# A nanobody against a YebG family protein

## The starting design and how it sits

The target is a YebG family protein from an uncultured Tolumonas species.

Target sequence: MIKIEFVVLNSKGEEKMRTTDELAAKAYDLMLDAAEKVMPIIESSGLELTEKQTEDLAIHLVKHGEAVTAALAPAVKGAAVVKRARKKNTENVEQE

Starting nanobody: QVQLVESGGGLVQPGGSLRLSCAASGFTVSERDMYWVRQAPGKGPEWLSHMSKNGRYIKYTDSVKGRFTISRDNAKNTLYLQMNSLKPDDTAVYYCVADKSPGSFEFYWGQGTQVTVSS

A model of the two together, with the target as the first chain:
Amino acid sequence: MIKIEFVVLNSKGEEKMRTTDELAAKAYDLMLDAAEKVMPIIESSGLELTEKQTEDLAIHLVKHGEAVTAALAPAVKGAAVVKRARKKNTENVEQE
Amino acid sequence: QVQLVESGGGLVQPGGSLRLSCAASGFTVSERDMYWVRQAPGKGPEWLSHMSKNGRYIKYTDSVKGRFTISRDNAKNTLYLQMNSLKPDDTAVYYCVADKSPGSFEFYWGQGTQVTVSS
């Protein structure tokens, strides 16, 4: 009998999740990667949050990513449009 | 105990429609956030739609916005995905997914139903 397990590691190589279900592991990994990018942004807010609170907030934002992206899009697109307009005559780096 | 069983997949021509069903047991569909996720061959999971447990938050990924509609029937304990204007790129296995807990990326997954869009 052969048993296959999938192990999801964080960016430090620490095990976060283990399963025999490859799809569940892939989904977990994608969301964990997103949470690891969001957590430093939350930490930079200056709020005194525990690690647990920061993780819970990051998980909530990732699970609601469509709403977060939609809410932010006007501000991000407006900034990128202004930057693009100023740089079209000077070679540039685009931001969206 | 928790079980999600998808049905309604099949072969359909481009421009066609399908309605997927997800029969839930072991919990009430209104007590958990529910999702539809698809996986095309050789691709990672794509989260298509999200309905909150109270039904007030409904969101779609851009690739399906305006074509797909998530809904549920609490009396039948069933989640639905209405898929219109289907394209070959919609070919995938479609999974019904439920939150296991709000503070985790662990979910309950169905076994999936195949949707093939081809002339």

Residues are numbered sequentially along each chain, not by an antibody scheme. All structures and effects described here come from computer prediction, and none has been measured.

The nanobody sits on a mostly helical surface. Its framework residues P45, W47, Y95 and W109 cover the target helix running from L23 to M31. In CDR3, F105 lies among target Y28, M31, L32, A35, I59, V62 and K63, with E106 and F107 alongside. Target K63 forms a salt bridge with binder D99 and hydrogen bonds with the backbone of binder S101 and S104. From CDR2, H50 hydrogen bonds to the K63 backbone, while Y57 and K59 rest near target A67.

## CDR2 and the middle of CDR3

Trial 1 flags the CDR2 mutation Y57->W as down in predicted affinity. The tyrosine lies against target H64 and A67, whereas tryptophan keeps only A67. The larger ring seems to fit this stretch of helix less well. The starting design remains the current lead.

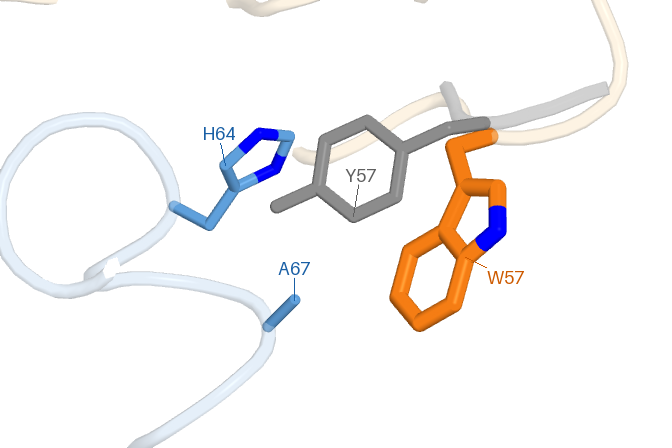
Y57->W beside target H64 and A67, with the old side chain in gray, the new one in orange and target residues in blue. The close-ups each come from a single predicted structure, whose polar contacts are dashed; the text goes by what most predictions agree on, which may be fewer bonds.

In trial 2, predicted binding after F105->Q is much weaker. This CDR3 phenylalanine occupies a largely hydrophobic site that includes target M31, L32, I59 and V62, and with glutamine the binder cannot be placed reliably. A polar amide is probably a poor substitute for a ring in such nonpolar surroundings.

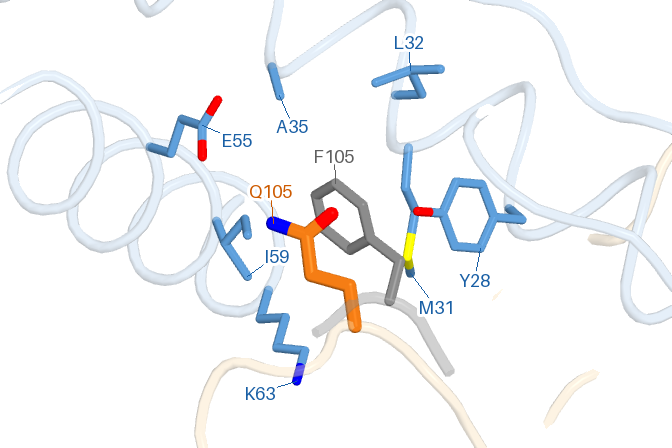
F105->Q, overlaid on the earlier design's pose, with target Y28, M31, L32, A35, E55, I59 and K63.

Trial 3 moves one residue back to S104->Q, and predicted binding goes down sharply. Serine hydrogen bonds to target K63 through its backbone, while the glutamine variant has no dependable docked position. Glutamine has the same backbone groups, so the trouble may be finding room for its longer side chain.

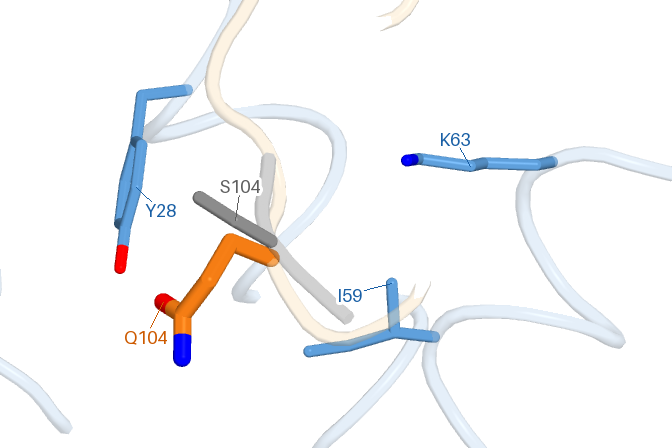
S104->Q with target Y28, I59 and K63.

In trial 4, the variant S104->T gives a predicted affinity gain. The backbone hydrogen bond to target K63 is present before and after, so the contacts do not explain the difference. Threonine stays small and keeps a hydroxyl, and its branching may steady the loop. This variant becomes the current lead, and T104 is carried forward.

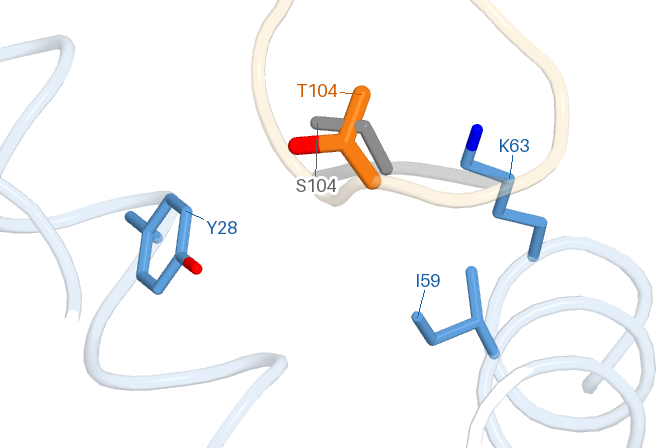
S104->T with target Y28, I59 and K63.

## The CDR2 edge and the CDR3 proline

Trial 5 applies K59->L to the current lead and yields a binder predicted to be looser. Leucine still meets target E66 and A67, but the hydrogen bond from binder H50 to the target K63 backbone disappears. The mutation also removes a positive charge near acidic E66, and either change could contribute.

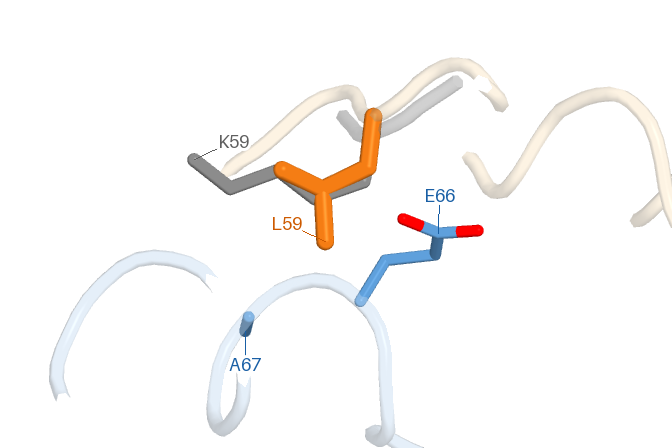
K59->L beside target E66 and A67.

Trial 6, K59->R, is flagged down for predicted affinity. Arginine stays against target E66 but gives up the contact with A67. Positive charge alone therefore seems insufficient, and of the three residues compared, lysine appears to offer the best combination of shape and charge.

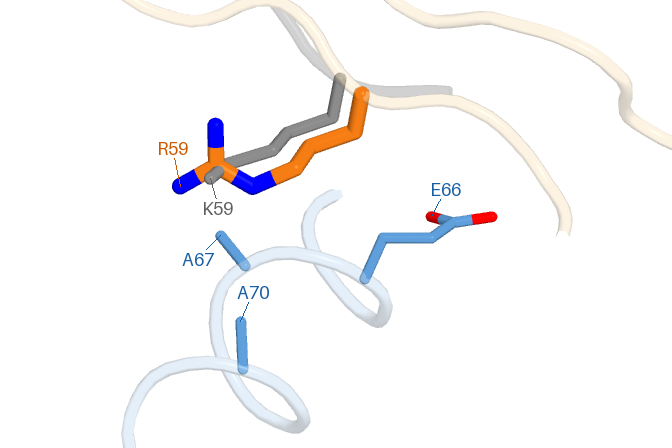
K59->R with target E66, A67 and A70.

In trial 7, binding after P102->L in CDR3 is predicted to be weaker. Proline only grazes target I59 and K63, and leucine merely brushes D56. These faint contacts explain little. Proline restricts the backbone, so it may help hold the neighbouring residues in position around K63.

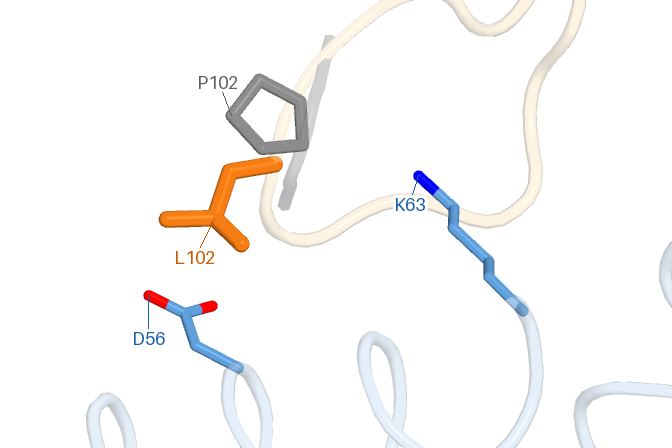
P102->L with target D56 and K63.

Trial 8 returns to CDR2 with Y57->F, and predicted binding goes down. In the current lead, the tyrosine rests on target H64 and A67 and also hydrogen bonds to the A67 backbone. Phenylalanine keeps the ring contacts but lacks the hydroxyl and loses that bond. Together with the tryptophan result, this suggests that both ring size and the hydroxyl matter.

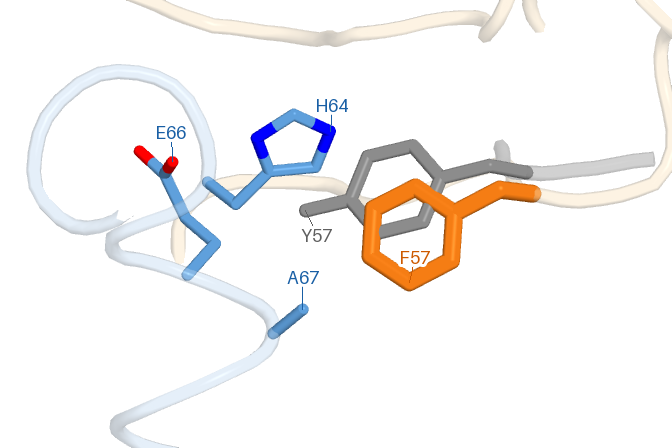
Y57->F with target H64, E66 and A67.

## The base of CDR3 and CDR1

In trial 9, the variant F107->E shows a large loss of predicted affinity. The CDR3 phenylalanine sits against target M31 and K63, and with glutamate the modelled complex becomes uncertain. An acid might seem a natural partner for lysine, but binder D99 already fills that role. The ring probably serves to cover the methionine and the hydrocarbon part of the lysine.

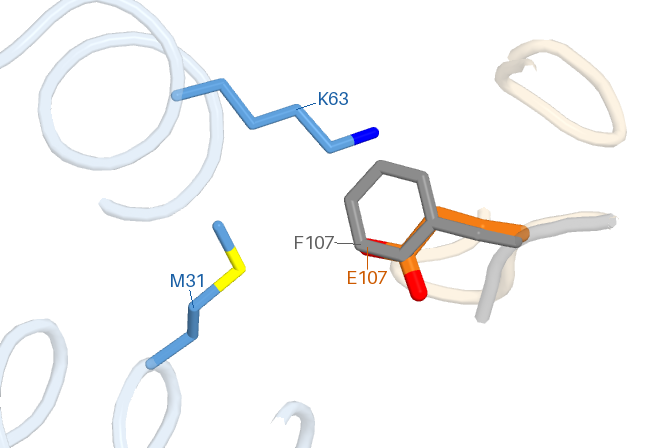
F107->E, overlaid on the earlier design's pose, with target M31 and K63.

Trial 10 applies Y35->N in CDR1 and yields a far looser binder in the prediction. Tyrosine makes only marginal contact with target K63, yet the asparagine variant has no trustworthy placement. So small a contact does not account for the effect. The ring may instead support the nanobody's own binding surface.

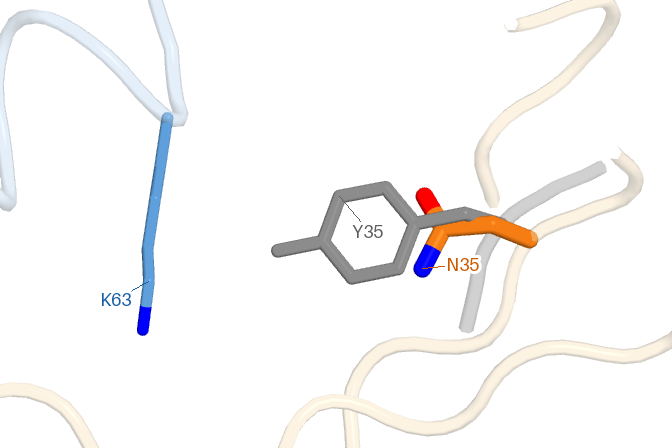
Y35->N near target K63.

Trial 11 flags E106->A in CDR3 as steeply down in predicted affinity. Glutamate lies along target Y28, which alanine scarcely reaches. The longer side chain seems to provide useful surface against the aromatic ring, although this trial cannot separate length from charge.

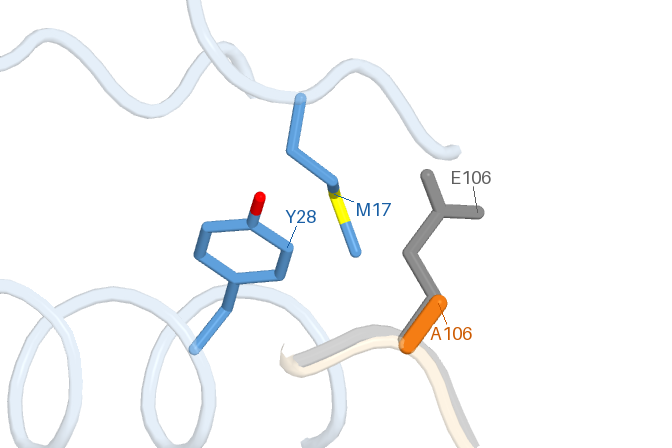
E106->A with target M17 and Y28.

In trial 12, predicted binding after F107->L is much weaker. Where phenylalanine meets target M31 and K63, leucine leaves the binder without a well-defined position. Since both an acidic and an aliphatic replacement fare badly, the site appears to need the size or flat shape of the ring, beyond simple hydrophobicity.

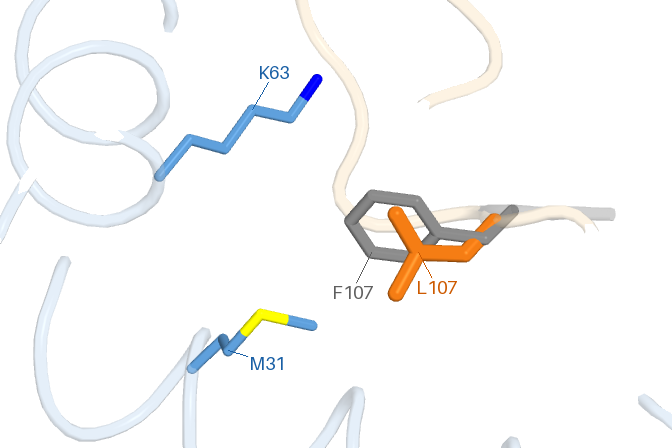
F107->L with target M31 and K63.

## The surroundings of target D56 and K63

Trial 13 makes the CDR3 mutation G103->Y, and predicted binding goes up. Glycine only skims target D56 and I59, while tyrosine settles against D56. Elsewhere, the binder P102 backbone gains a hydrogen bond to target K63, and binder E106 reaches M17 on a target strand. The ring plausibly fills unused space, and replacing a flexible glycine may also seat the loop better. This variant becomes the current lead, carrying both Y103 and T104.

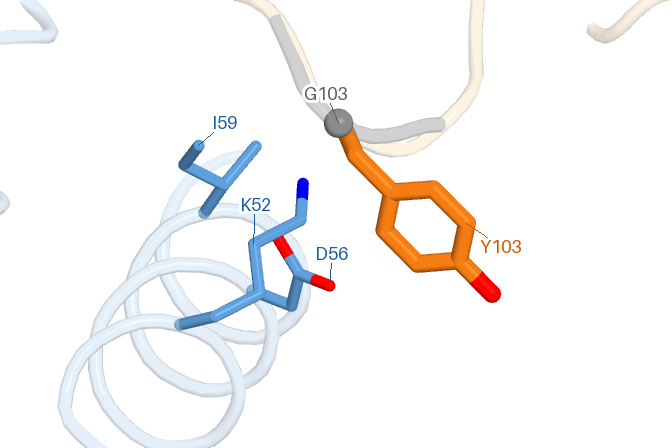
G103->Y with target K52, D56 and I59.

In trial 14, the variant T104->F brings a large predicted affinity loss. Threonine holds the backbone hydrogen bond to target K63, and the phenylalanine variant cannot be docked with any certainty. As with glutamine, the likely cause is too much bulk, even though the adjacent position accepts an aromatic ring.

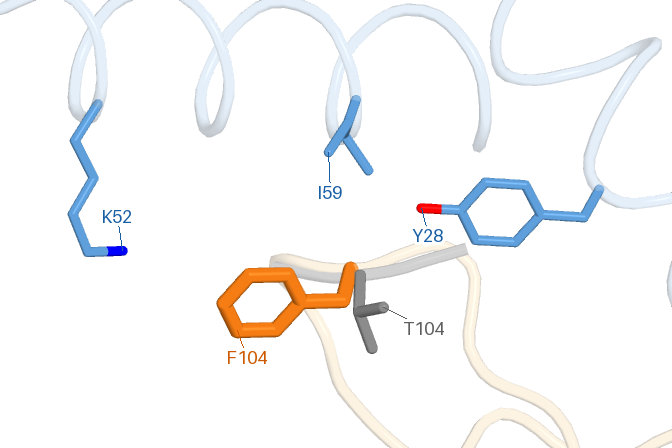
T104->F with target Y28, K52 and I59.

Trial 15 applies Y35->R and yields a binder expected to be looser than the current lead. In place of the tyrosine's light touch, arginine puts a positive charge close to target K63. The binder loses the P102 hydrogen bond to K63 and the E106 contact with M17. Binder W47 gains target A27, and binder D62 no longer sits near the like-charged target E66, but these changes evidently do not compensate. Repulsion may contribute, though the result with neutral asparagine suggests that losing the ring is itself costly.

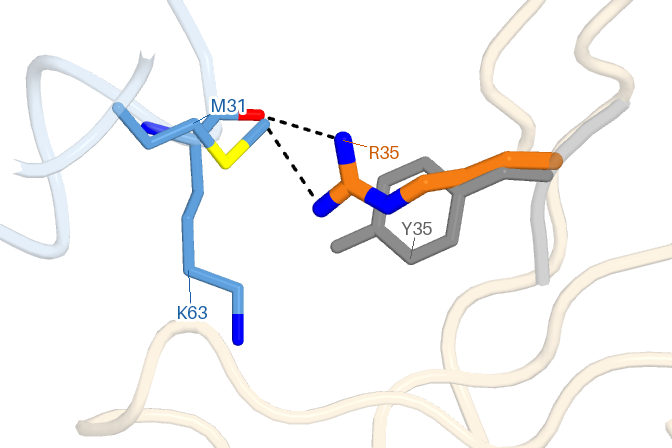
Y35->R with target M31 and K63.

Trial 16, S101->L in CDR3, is flagged down for predicted affinity. Both residues make the backbone hydrogen bond to target K63, so the contacts leave the drop unexplained. Leucine finds no new partner and may simply expose a hydrophobic group to solvent.

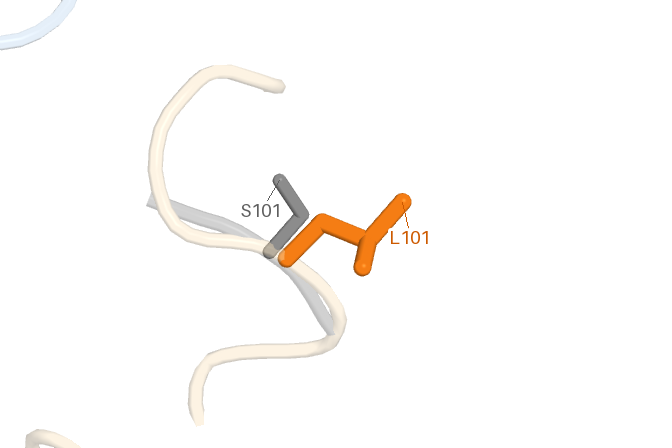
Close-up of S101->L, with no target residue near enough to be drawn.

## The whole interface

The best design overall is the trial 13 variant, which combines S104->T and G103->Y. Its predicted binding is far better than that of the starting design, and its interface is modelled with confidence.

Final nanobody: QVQLVESGGGLVQPGGSLRLSCAASGFTVSERDMYWVRQAPGKGPEWLSHMSKNGRYIKYTDSVKGRFTISRDNAKNTLYLQMNSLKPDDTAVYYCVADKSPYTFEFYWGQGTQVTVSS

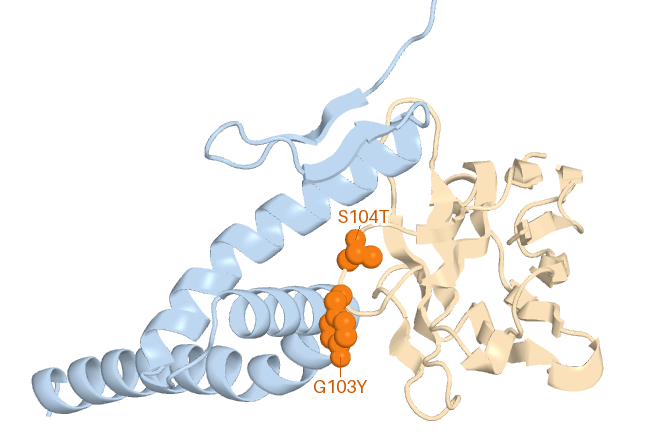
The final complex, with the target in pale blue, the binder in pale orange and the side chains that differ from the start as orange spheres.

The predictions favor a binder that fills the target's hydrophobic site and surrounds K63. On the binder, that means phenylalanine at 105, among target Y28, M31, L32, I59 and V62, and at 107, against M31 and K63. Binder D99 supplies the salt bridge to K63, and the backbone at 101, 102 and 104 supplies hydrogen bonds. Along this loop, the preferred side chains are serine at 101, proline at 102, tyrosine at 103 against target D56, a compact threonine at 104, and glutamate at 106, reaching target Y28 and M17.

Outside CDR3, the predictions favor tyrosine at binder positions 35 and 57 and lysine at 59. Binder H50, D99 and the framework contacts along target L23 to M31 are part of the modelled interface but are never mutated, so their preferences remain untested.

The largest predicted penalties come from removing the rings at binder positions 105 and 107, putting a long or bulky residue at 104, trimming E106 to alanine, or replacing Y35 with asparagine. Arginine near target K63, leucine at binder 101 or 102, and the substitutions tried at 57 and 59 are also disfavored.